# Mutational analysis of a minibinder against a DUF3168 domain-containing protein

A tyrosine set in a β-strand, with an isoleucine and an arginine nearby, marked the site examined on a DUF3168 domain-containing protein from Pseudomonadota. The surrounding surface was mostly strands, mixing nonpolar and polar side chains, with loops at its margins.

Target sequence: MTLAEIEAALEERLLAITPGIATAFENKTFTPVAGTEYQRINHLTNAPVDHAVTLDVTEDRGILQVSLFYPLDKGRVPAKSRAQLIRDQFKPPLTLTKGTGKVEILKTPSIGSGFPDGDRYMVPVSIYWRAFS

Starting minibinder, 65 residues: SEKDEQIVQIEILFGMALARGDLPGFERQLAKRVRGIRLEDFEDFREFISEEDWRIFERIFRRVQ

Backbone model:
């Protein structure tokens, strides 16, 4: 399972949450709409070395970070409620599939403390995963 | 616990700093939060990030202690 497939599986799961919200992807232009919430995603991963592919099994681990940006002055509940939806969607035991590859969610997603960030209230969520290939 | 919450927050702030290219900002935030926290508290976190990113994290952590 390639890193791109792992990231796609994680992103597909995140984007399936209803209702959807606008999403800022890594290395892609995104223009926030005033007064409208959005989420930004970033991937942290320990990418495998190519020579490890000559073994029958390669383990990758990483973090999908979701930063929730909500309008200021609306209290904490809108963003924290969204964080809870994401936590519920990614709570273990959970295995995601892409082709023949599998991504396992290793632990309950972490929800960080909310804080003002620019013109938004930001709540971060971290999703911890593992994949064998 | 309050310590566990700070560990999670530090991990999150580091990931954000990498994404934004703002490691000096992370260092300032870490300096405010490092009381009672040891580098060893991040051994599980280390398993989820690259060796290069871990070296960056470790260097910053040791600088603020």
């Amino acid at each position: 399972m390639t890193l791109a497939e792992i990231e796609a599986a994680l992103e597909e799961r995140l984007l399936a949450i209803t209702p959807g919200i606008a999403t800022a992807f890594e290395n892609k232009t995104f223009t926030p709409v005033a007064g409208t919430e959005y989420q930004r995603i970033n991937h942290l991963t320990n990418a495998p070395v190519d020579h490890a592919v000559t073994l029958d099994v390669t383990e990758d681990r990483g973090i999908l970070q979701v930063s929730l940006f909500y309008p200021l002055d609306k209290g904490r509940v809108p963003a924290k409620s969204r964080a809870q939806l994401i936590r519920d969607q990614f709570k273990p035991p959970l295995t995601l599939t892409k082709g023949t590859g599998k991504v396992e969610i290793l632990k309950t997603p972490s929800i960080g403390s909310g804080f003002p960030d620019g013109d938004r209230y930001m709540v971060p969520v971290s999703i911890y995963w593992r994949a064998f290939s | 616990s309050e310590k566990d919450e700070q560990i999670v927050q530090i991990e999150i702030l580091f990931g954000m700093a990498l994404a934004r290219g703002d490691l000096p900002g992370f260092e300032r935030q870490l300096a405010k939060r490092v009381r009672g926290i040891r580098l060893e508290d991040f051994e599980d976190f280390r398993e989820f990030i690259s060796e290069e990113d871990w070296r960056i994290f470790e260097r910053i952590f040791r600088r603020v202690q």

All structures and outcomes came from computational prediction and scoring of the interface, and none was measured.

Initially, binder helix 1 lay against target Gln65, Ser113, Phe115 and Pro124, while helix 3 met target Arg61, Ile63 and Tyr128. Each round mutated the best design so far, called the reference, and was compared with it.

## Round 1: E11M, R20E, I49L

The combination of E11M, R20E and I49L was far inferior by the score. The variant could not be placed reliably, so its contacts were unknown. In the reference, binder Glu11 hydrogen-bonded to target Tyr128, binder Arg20 formed a salt bridge with target Asp117, and binder Ile49 grazed target Leu44 and Asn46. Losing the hydrogen bond and bringing like charges together could both have contributed.

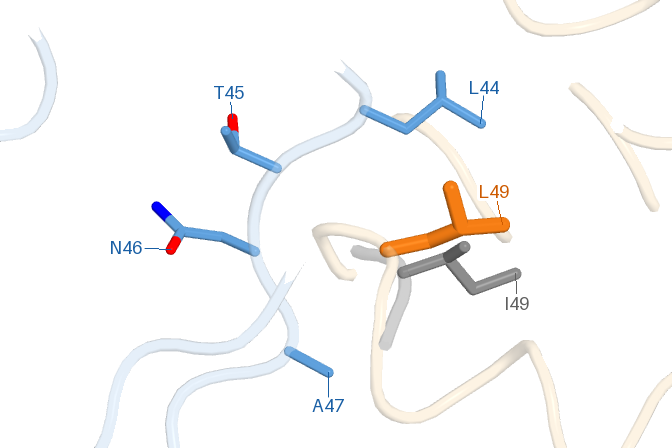
I49L near target Leu44, Thr45 and Asn46, with the old side chain gray, the new one orange and target residues blue. In every panel, a dashed line is a polar contact in that particular model; some don't hold up in repeat predictions, and the text doesn't count them.

## Round 2: E11Q, F48S, I49Q

With E11Q, F48S and I49Q, the modelled interaction became much weaker, and no dependable pose emerged. Phe48, on binder helix 3, had rested against target Arg61, Ile63, Leu106 and Tyr128. A small, polar serine could hardly cover that surface, although its effect could not be separated from those of the two glutamines.

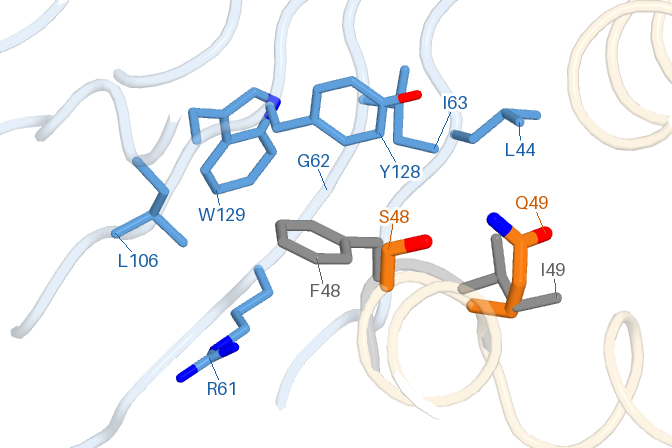
F48S and I49Q laid onto the earlier pose, near target Leu44, Arg61, Ile63 and Tyr128.

## Round 3: I12V, E43S, D53N

The variant carrying I12V, E43S and D53N was far superior by the score and became the reference, with all three mutations carried forward. On binder helix 1, Ile12 had touched target Pro124 and made a backbone hydrogen bond to target Gln65. Val12 instead packed against both. Binder Glu5 gained contact with target Gly112 and Ser113, including a backbone-to-backbone hydrogen bond to the latter. Meanwhile, binder Gln9 lost its packing against Ser113, and binder Met16 lost its contacts with target Gln65 and Phe115.

Binder positions 43 and 53 had no steady target contact before or after. The smaller valine may therefore have let helix 1 settle differently, but it was not tested alone.

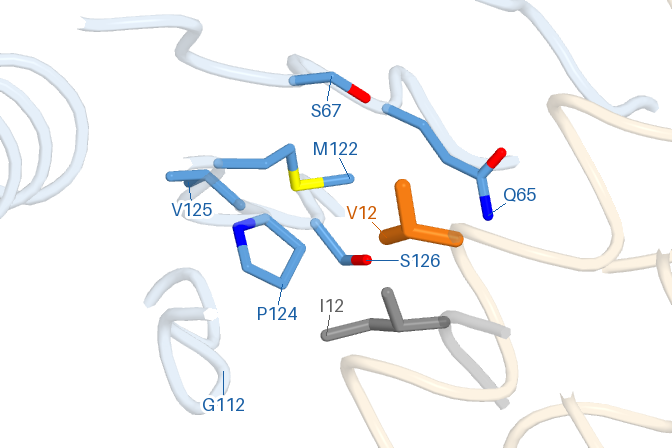
I12V among target Gln65, Ser67, Pro124 and Ser126.

## Round 4: V12T, G15R, F48E

Introducing V12T, G15R and F48E greatly weakened the modelled interaction and left the binder's placement uncertain. Threonine added a hydroxyl where binder Val12 had met target Gln65 and Pro124. Arginine added bulk where binder Gly15 had skimmed target Asn42, Leu44 and Gln65, and glutamate replaced the ring beside target Ile63 and Tyr128. Crowding and the burial of polar groups were both plausible causes.

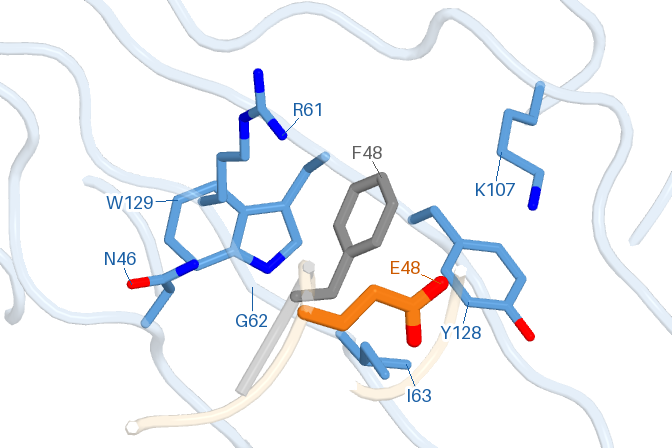
F48E laid onto the earlier pose, near target Arg61, Ile63 and Tyr128.

## Round 5: A19L, F45V, I49Q

Together, A19L, F45V and I49Q gave a design that was markedly inferior by the score. Binder Leu19 reached target Asn42, Leu44 and Gln65, where alanine had only brushed Asn42. However, binder Val45 lost the phenylalanine's contacts with target Leu44 and Ile63, and binder residue 49 moved from Leu44 to Ile63.

The pose shifted, and binder Glu5 left target Gly112 and Ser113. New contacts, including a salt bridge from binder Arg20 to target Asp117, apparently did not compensate.

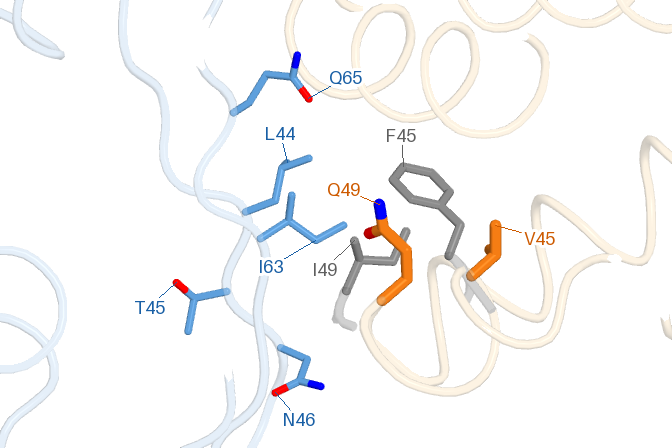
I49Q and F45V beside target Leu44, Asn46 and Ile63.

## Round 6: E5D

E5D left the modelled interaction essentially unchanged and was not kept. Binder Asp5, early in helix 1, still lay against target Gly112 and Ser113 but lacked the backbone hydrogen bond to Ser113. That bond alone thus seemed to contribute little.

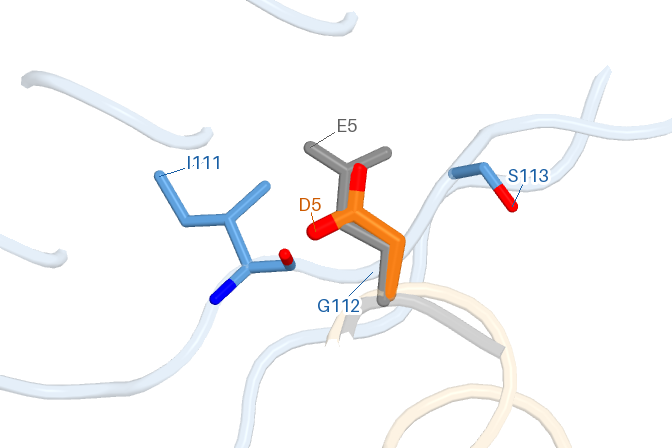
E5D next to target Ile111, Gly112 and Ser113.

## Round 7: V8L, R46Q, F48V

The mutations V8L, R46Q and F48V made the modelled interaction far weaker. Binder Leu8 kept the valine's contacts with target Ser110, Ile111 and Gly112, and binder position 46 had no steady contact in either form. Binder Val48 touched only target Ile63, whereas phenylalanine had also reached Arg61, Gly62 and Tyr128. This loss was the likeliest cause, suggesting that the position needed reach as well as nonpolar character.

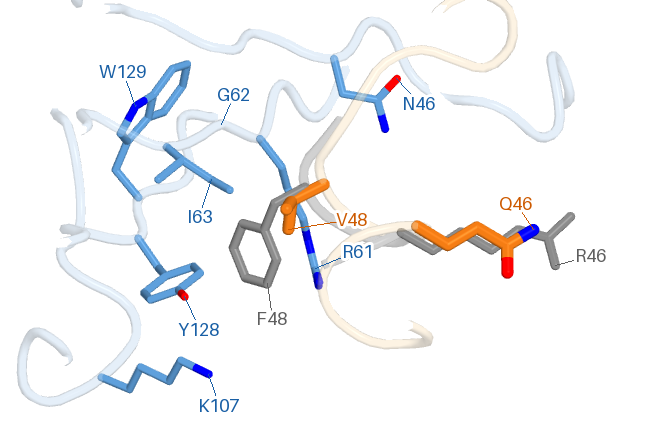
F48V and R46Q with target Arg61, Gly62, Ile63 and Tyr128.

## Round 8: E5R, G15Q, I49V

By the score, the design with E5R, G15Q and I49V was greatly inferior. Binder Gln15 packed against target Leu44 and Ile63 and hydrogen-bonded to target Ser126 and Tyr128. Yet the binder shifted: its Arg5 and Val8 lost contact with the target loop from Ser110 to Ser113, and its Val49 left target Leu44. A long side chain in place of glycine may have displaced helix 1, although Arg5 could also have disturbed it.

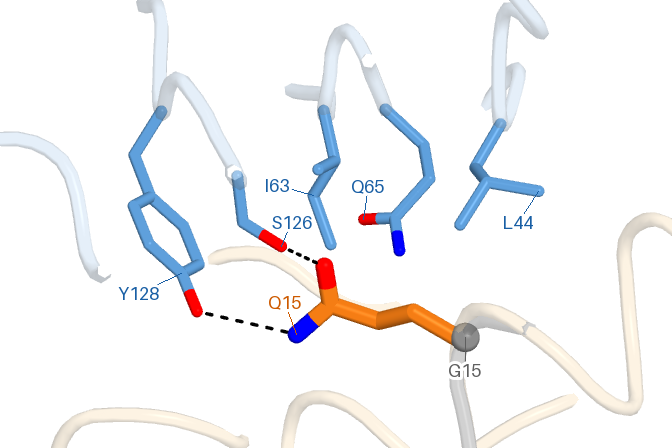
G15Q near target Leu44, Ile63, Ser126 and Tyr128, with the old binder laid onto the new pose.

## Round 9: Q9W, L13F, R33Y

The aromatic mutations Q9W, L13F and R33Y weakened the modelled interaction sharply. Binder Trp9 retained contact with target Pro124 but lost the glutamine's hydrogen bond to the target Ser113 backbone and its contact with target Phe115. Binder Phe13 lay against Phe115, as leucine had, and Tyr33 on binder helix 2 joined it. The combined bulk may have fitted poorly there.

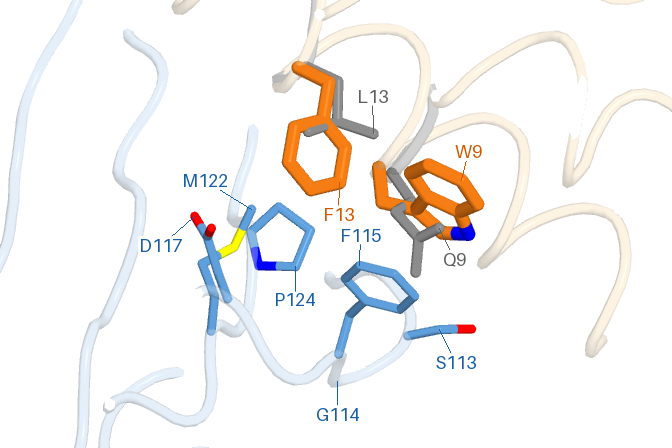
Q9W and L13F near target Ser113, Phe115 and Pro124.

## Round 10: F48D, I49Y, S50H

The adjacent mutations F48D, I49Y and S50H proved far inferior by the score, with no trustworthy pose. In the reference, binder Phe48 covered the patch around target Ile63, binder Ile49 leaned on target Leu44, and the backbone of binder Ser50 hydrogen-bonded to that of target Thr45. Placing a short, charged aspartate on the largely nonpolar patch was a probable, though not isolated, liability.

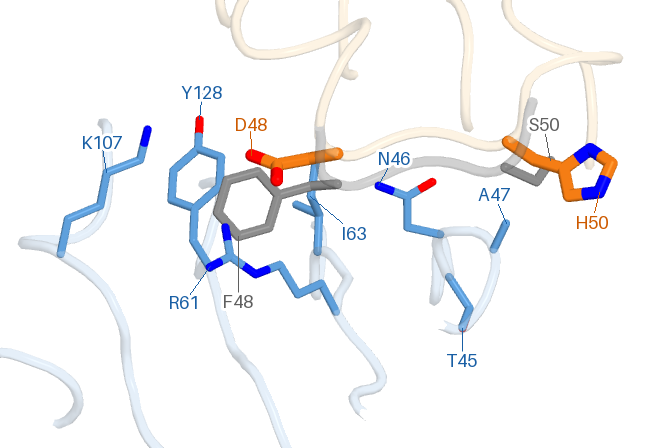
F48D and S50H near target Thr45, Asn46, Arg61, Ile63 and Tyr128.

## Round 11: I37L

I37L made the modelled interaction stronger and was carried forward in the new reference. This binder loop position had no steady target contact with either side chain. Elsewhere, binder Phe48 gained a backbone-to-backbone hydrogen bond with target Asn46 and contact with target Leu106. Binder Val8 lost contact with target Ile111, and binder Asp44 lost a salt bridge with target Lys107. The benefit was presumably indirect, perhaps through the seating of helix 3.

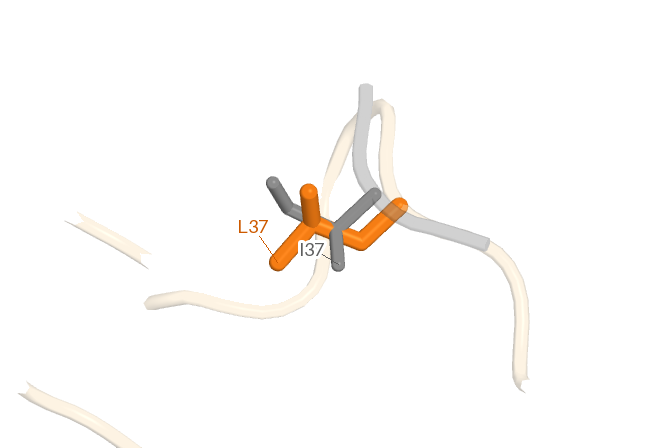
I37L, with no target residue close enough to be drawn.

## Round 12: E47D

The E47D variant was about equal by the score, so the reference stood. On binder helix 3, the shorter Asp47 kept the backbone hydrogen bond to target Asn46 but lost the salt bridge with target Arg61. The charge pair appeared dispensable, as is common where water competes for both partners.

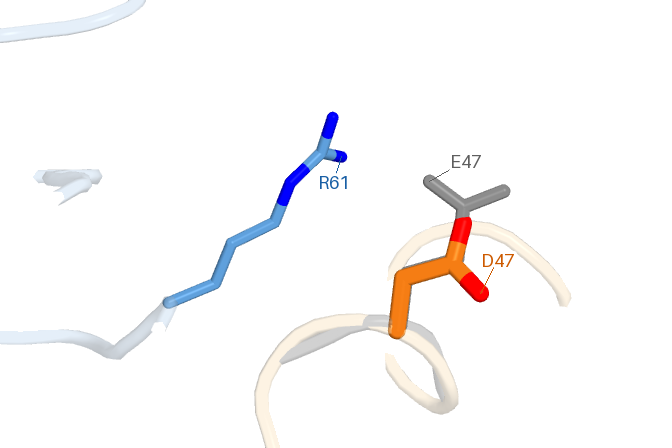
E47D beside target Arg61.

## Round 13: V12Q

With V12Q, the modelled interaction became weaker. Binder Gln12 still packed against target Gln65 and Pro124 and added hydrogen bonds to target Ser67 and the Val66 backbone. Despite further gains elsewhere, binder Gln9 lost contact with target Pro124, and binder Met16 with target Phe69. The new bonds may not have repaid the cost of accommodating a longer, polar side chain.

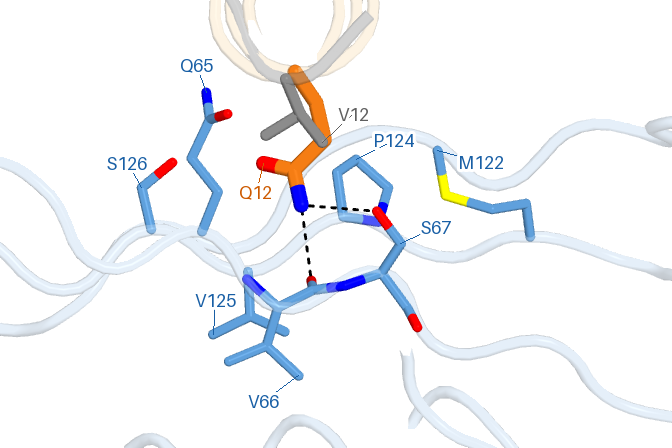
V12Q among target Gln65, Val66, Ser67 and Pro124.

## Round 14: E5S, V8E, F48N

Combining E5S, V8E and F48N produced a design inferior by the score. Binder Ser5 kept a hydrogen bond to target Ser113 but lost the one between their backbones. Binder Glu8 extended its contacts to target Ile111, Pro124 and Ser126, hydrogen-bonding to the last. Binder Asn48 still touched target Arg61, Ile63 and Tyr128 but lost Gly62, Leu106 and the backbone bond to Asn46.

The decline was smaller than in earlier rounds that replaced Phe48. Partial coverage by asparagine or the added contacts of Glu8 might have softened it.

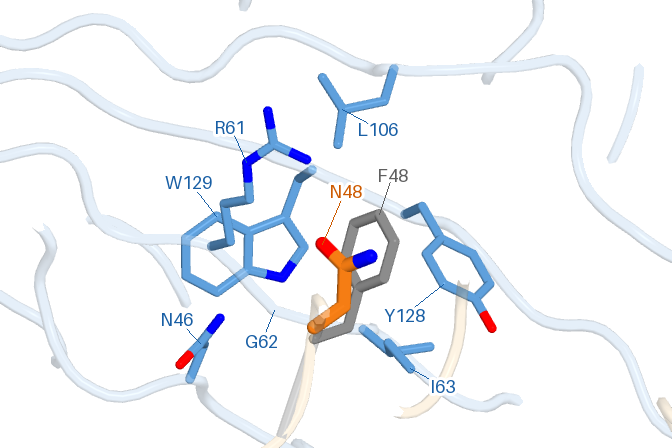
F48N with target Asn46, Arg61, Ile63, Leu106 and Tyr128.

## Round 15: V8N

V8N alone made the modelled interaction much weaker. Binder Asn8 preserved the contacts with target Ser110 and Gly112 and added a hydrogen bond to target Ser126. As in round 13, binder Gln9 parted from target Pro124 and binder Met16 from target Phe69. Stripping water from the amide and disturbing helix 1 probably cost more than the bond returned.

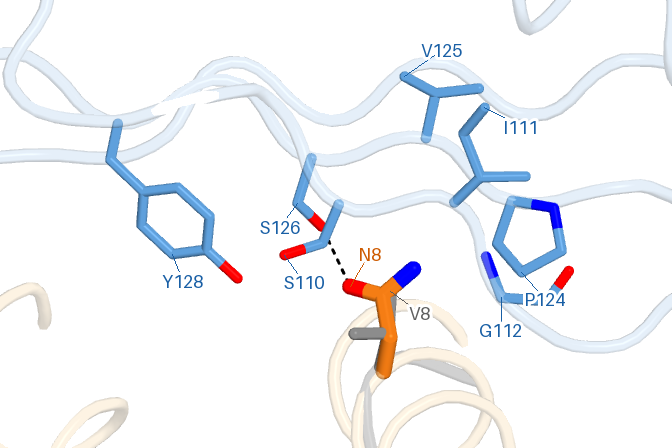
V8N near target Ser110, Gly112 and Ser126.

## Round 16: V12A

V12A was inferior to the reference by the score. Binder Ala12 touched target Pro124 but no longer reached Gln65. Binder Val8 regained target Ile111, while binder Gln9 lost Pro124 and binder Phe48 lost its bond to target Asn46. Together with round 13, this suggested that position 12 offered a space too large for alanine and better suited to valine than to glutamine.

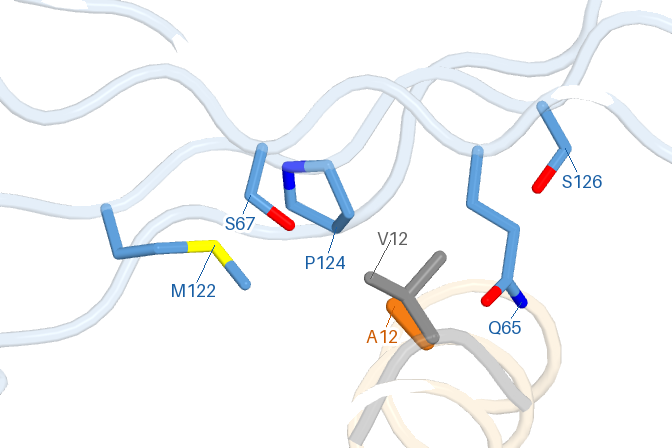
V12A near target Gln65, Ser67 and Pro124.

## Round 17: E5L, L13K, S50A

After E5L, L13K and S50A, the modelled interaction was far weaker. Binder Leu5 kept its packing and backbone pairing with target Ser113 but lost the other hydrogen bond to that residue. Binder Lys13 remained against target Phe115, now bringing a charge to the ring. Binder Ala50 touched target Asn46 instead of pairing with the Thr45 backbone.

Binder Gln9 also lost its hold on target Ser113 and Pro124, and binder Met16 left target Phe69. Several disturbances may have added up, and none could be singled out.

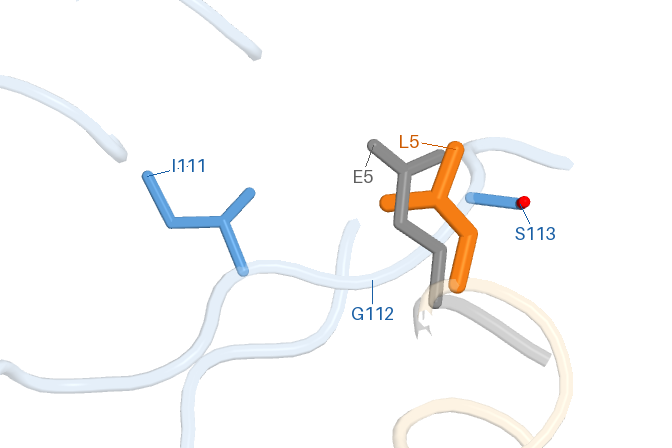
E5L alongside target Ile111, Gly112 and Ser113.

## Round 18: Q9M

Q9M was comparable to the reference by the score and was not adopted. Binder Met9 packed against target Ser113 and Phe115, giving up the glutamine's hydrogen bond and its contact with target Pro124. Binder Glu5 also lost a hydrogen bond to Ser113. Packing by a flexible side chain seemed an adequate substitute, so the missing hydrogen bond was unlikely to explain round 9 by itself.

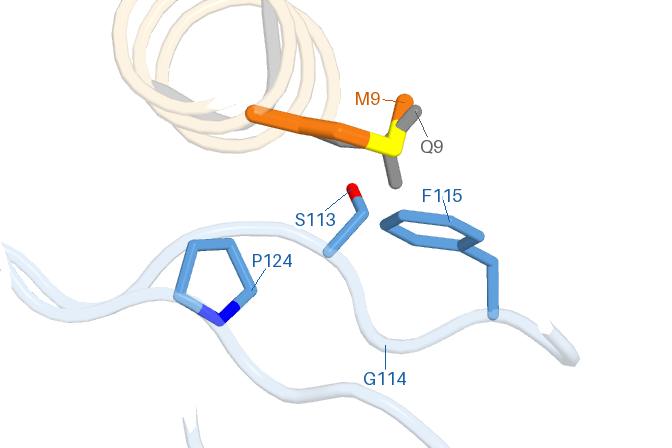
Q9M near target Ser113, Phe115 and Pro124.

## Round 19: M16R

M16R made no appreciable difference to the modelled interaction, and the reference was retained. Binder Arg16 kept the contact with target Phe69 and added a salt bridge with target Asp117. Its long hydrocarbon stem probably stood in for methionine, while the charge pair brought no evident net gain.

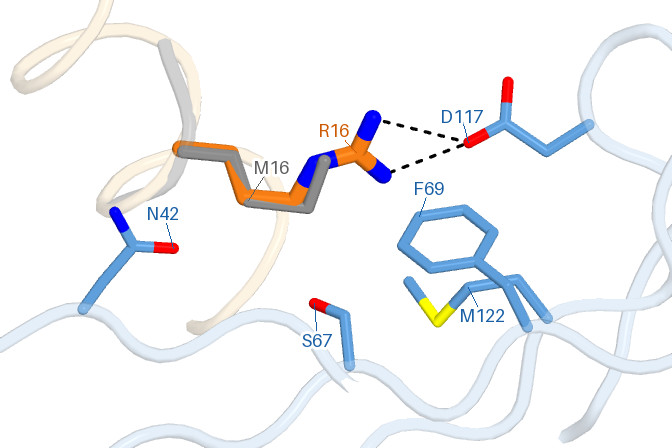
M16R with target Phe69, Asp117 and Met122.

## Final design and preferences of the target

The best design was that of round 11, which carried I12V, I37L, E43S and D53N. It was far superior to the starting design by the score, and its interface was predicted with confidence.

Final sequence: SEKDEQIVQIEVLFGMALARGDLPGFERQLAKRVRGLRLEDFSDFREFISEENWRIFERIFRRVQ

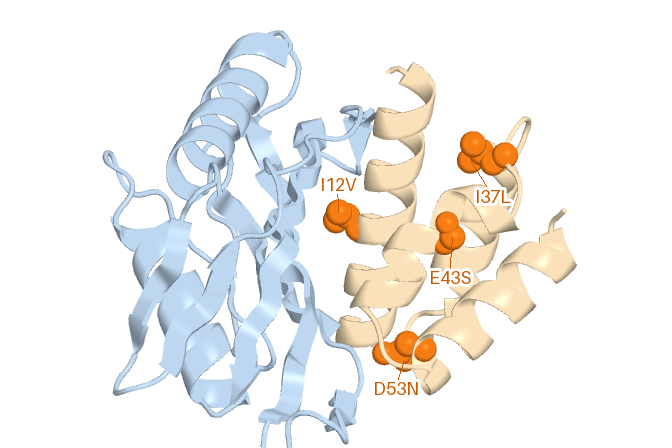
The whole final complex, with the target pale blue, the binder pale orange and side chains that differ from the start as orange spheres.

The predictions favored two regions of close packing. On binder helix 1, they preferred compact nonpolar residues: Val8 against target Ser110 and Gly112, and Val12 against target Gln65 and Pro124. Nearby, binder Leu13 covered target Phe115. On helix 3, they favored the large aromatic Phe48 across target Arg61, Gly62, Ile63, Leu106 and Tyr128. Binder Phe45 and Ile49 extended this region over target Leu44, and binder residues 47, 48 and 50 made backbone hydrogen bonds to target Thr45 and Asn46. Every variant that replaced binder Leu13, Gly15, Phe45, Phe48 or Ile49 was inferior, although each also carried other mutations.

The binder tolerated aspartate at positions 5 and 47, methionine at 9 and arginine at 16, and individual salt bridges appeared to matter little. The predictions disfavored amide side chains at positions 8 and 12, even when they added hydrogen bonds, and alanine at 12. Less directly, they argued against bulk at position 15, clustered aromatic rings near target Phe115, and small or charged replacements for binder Phe48.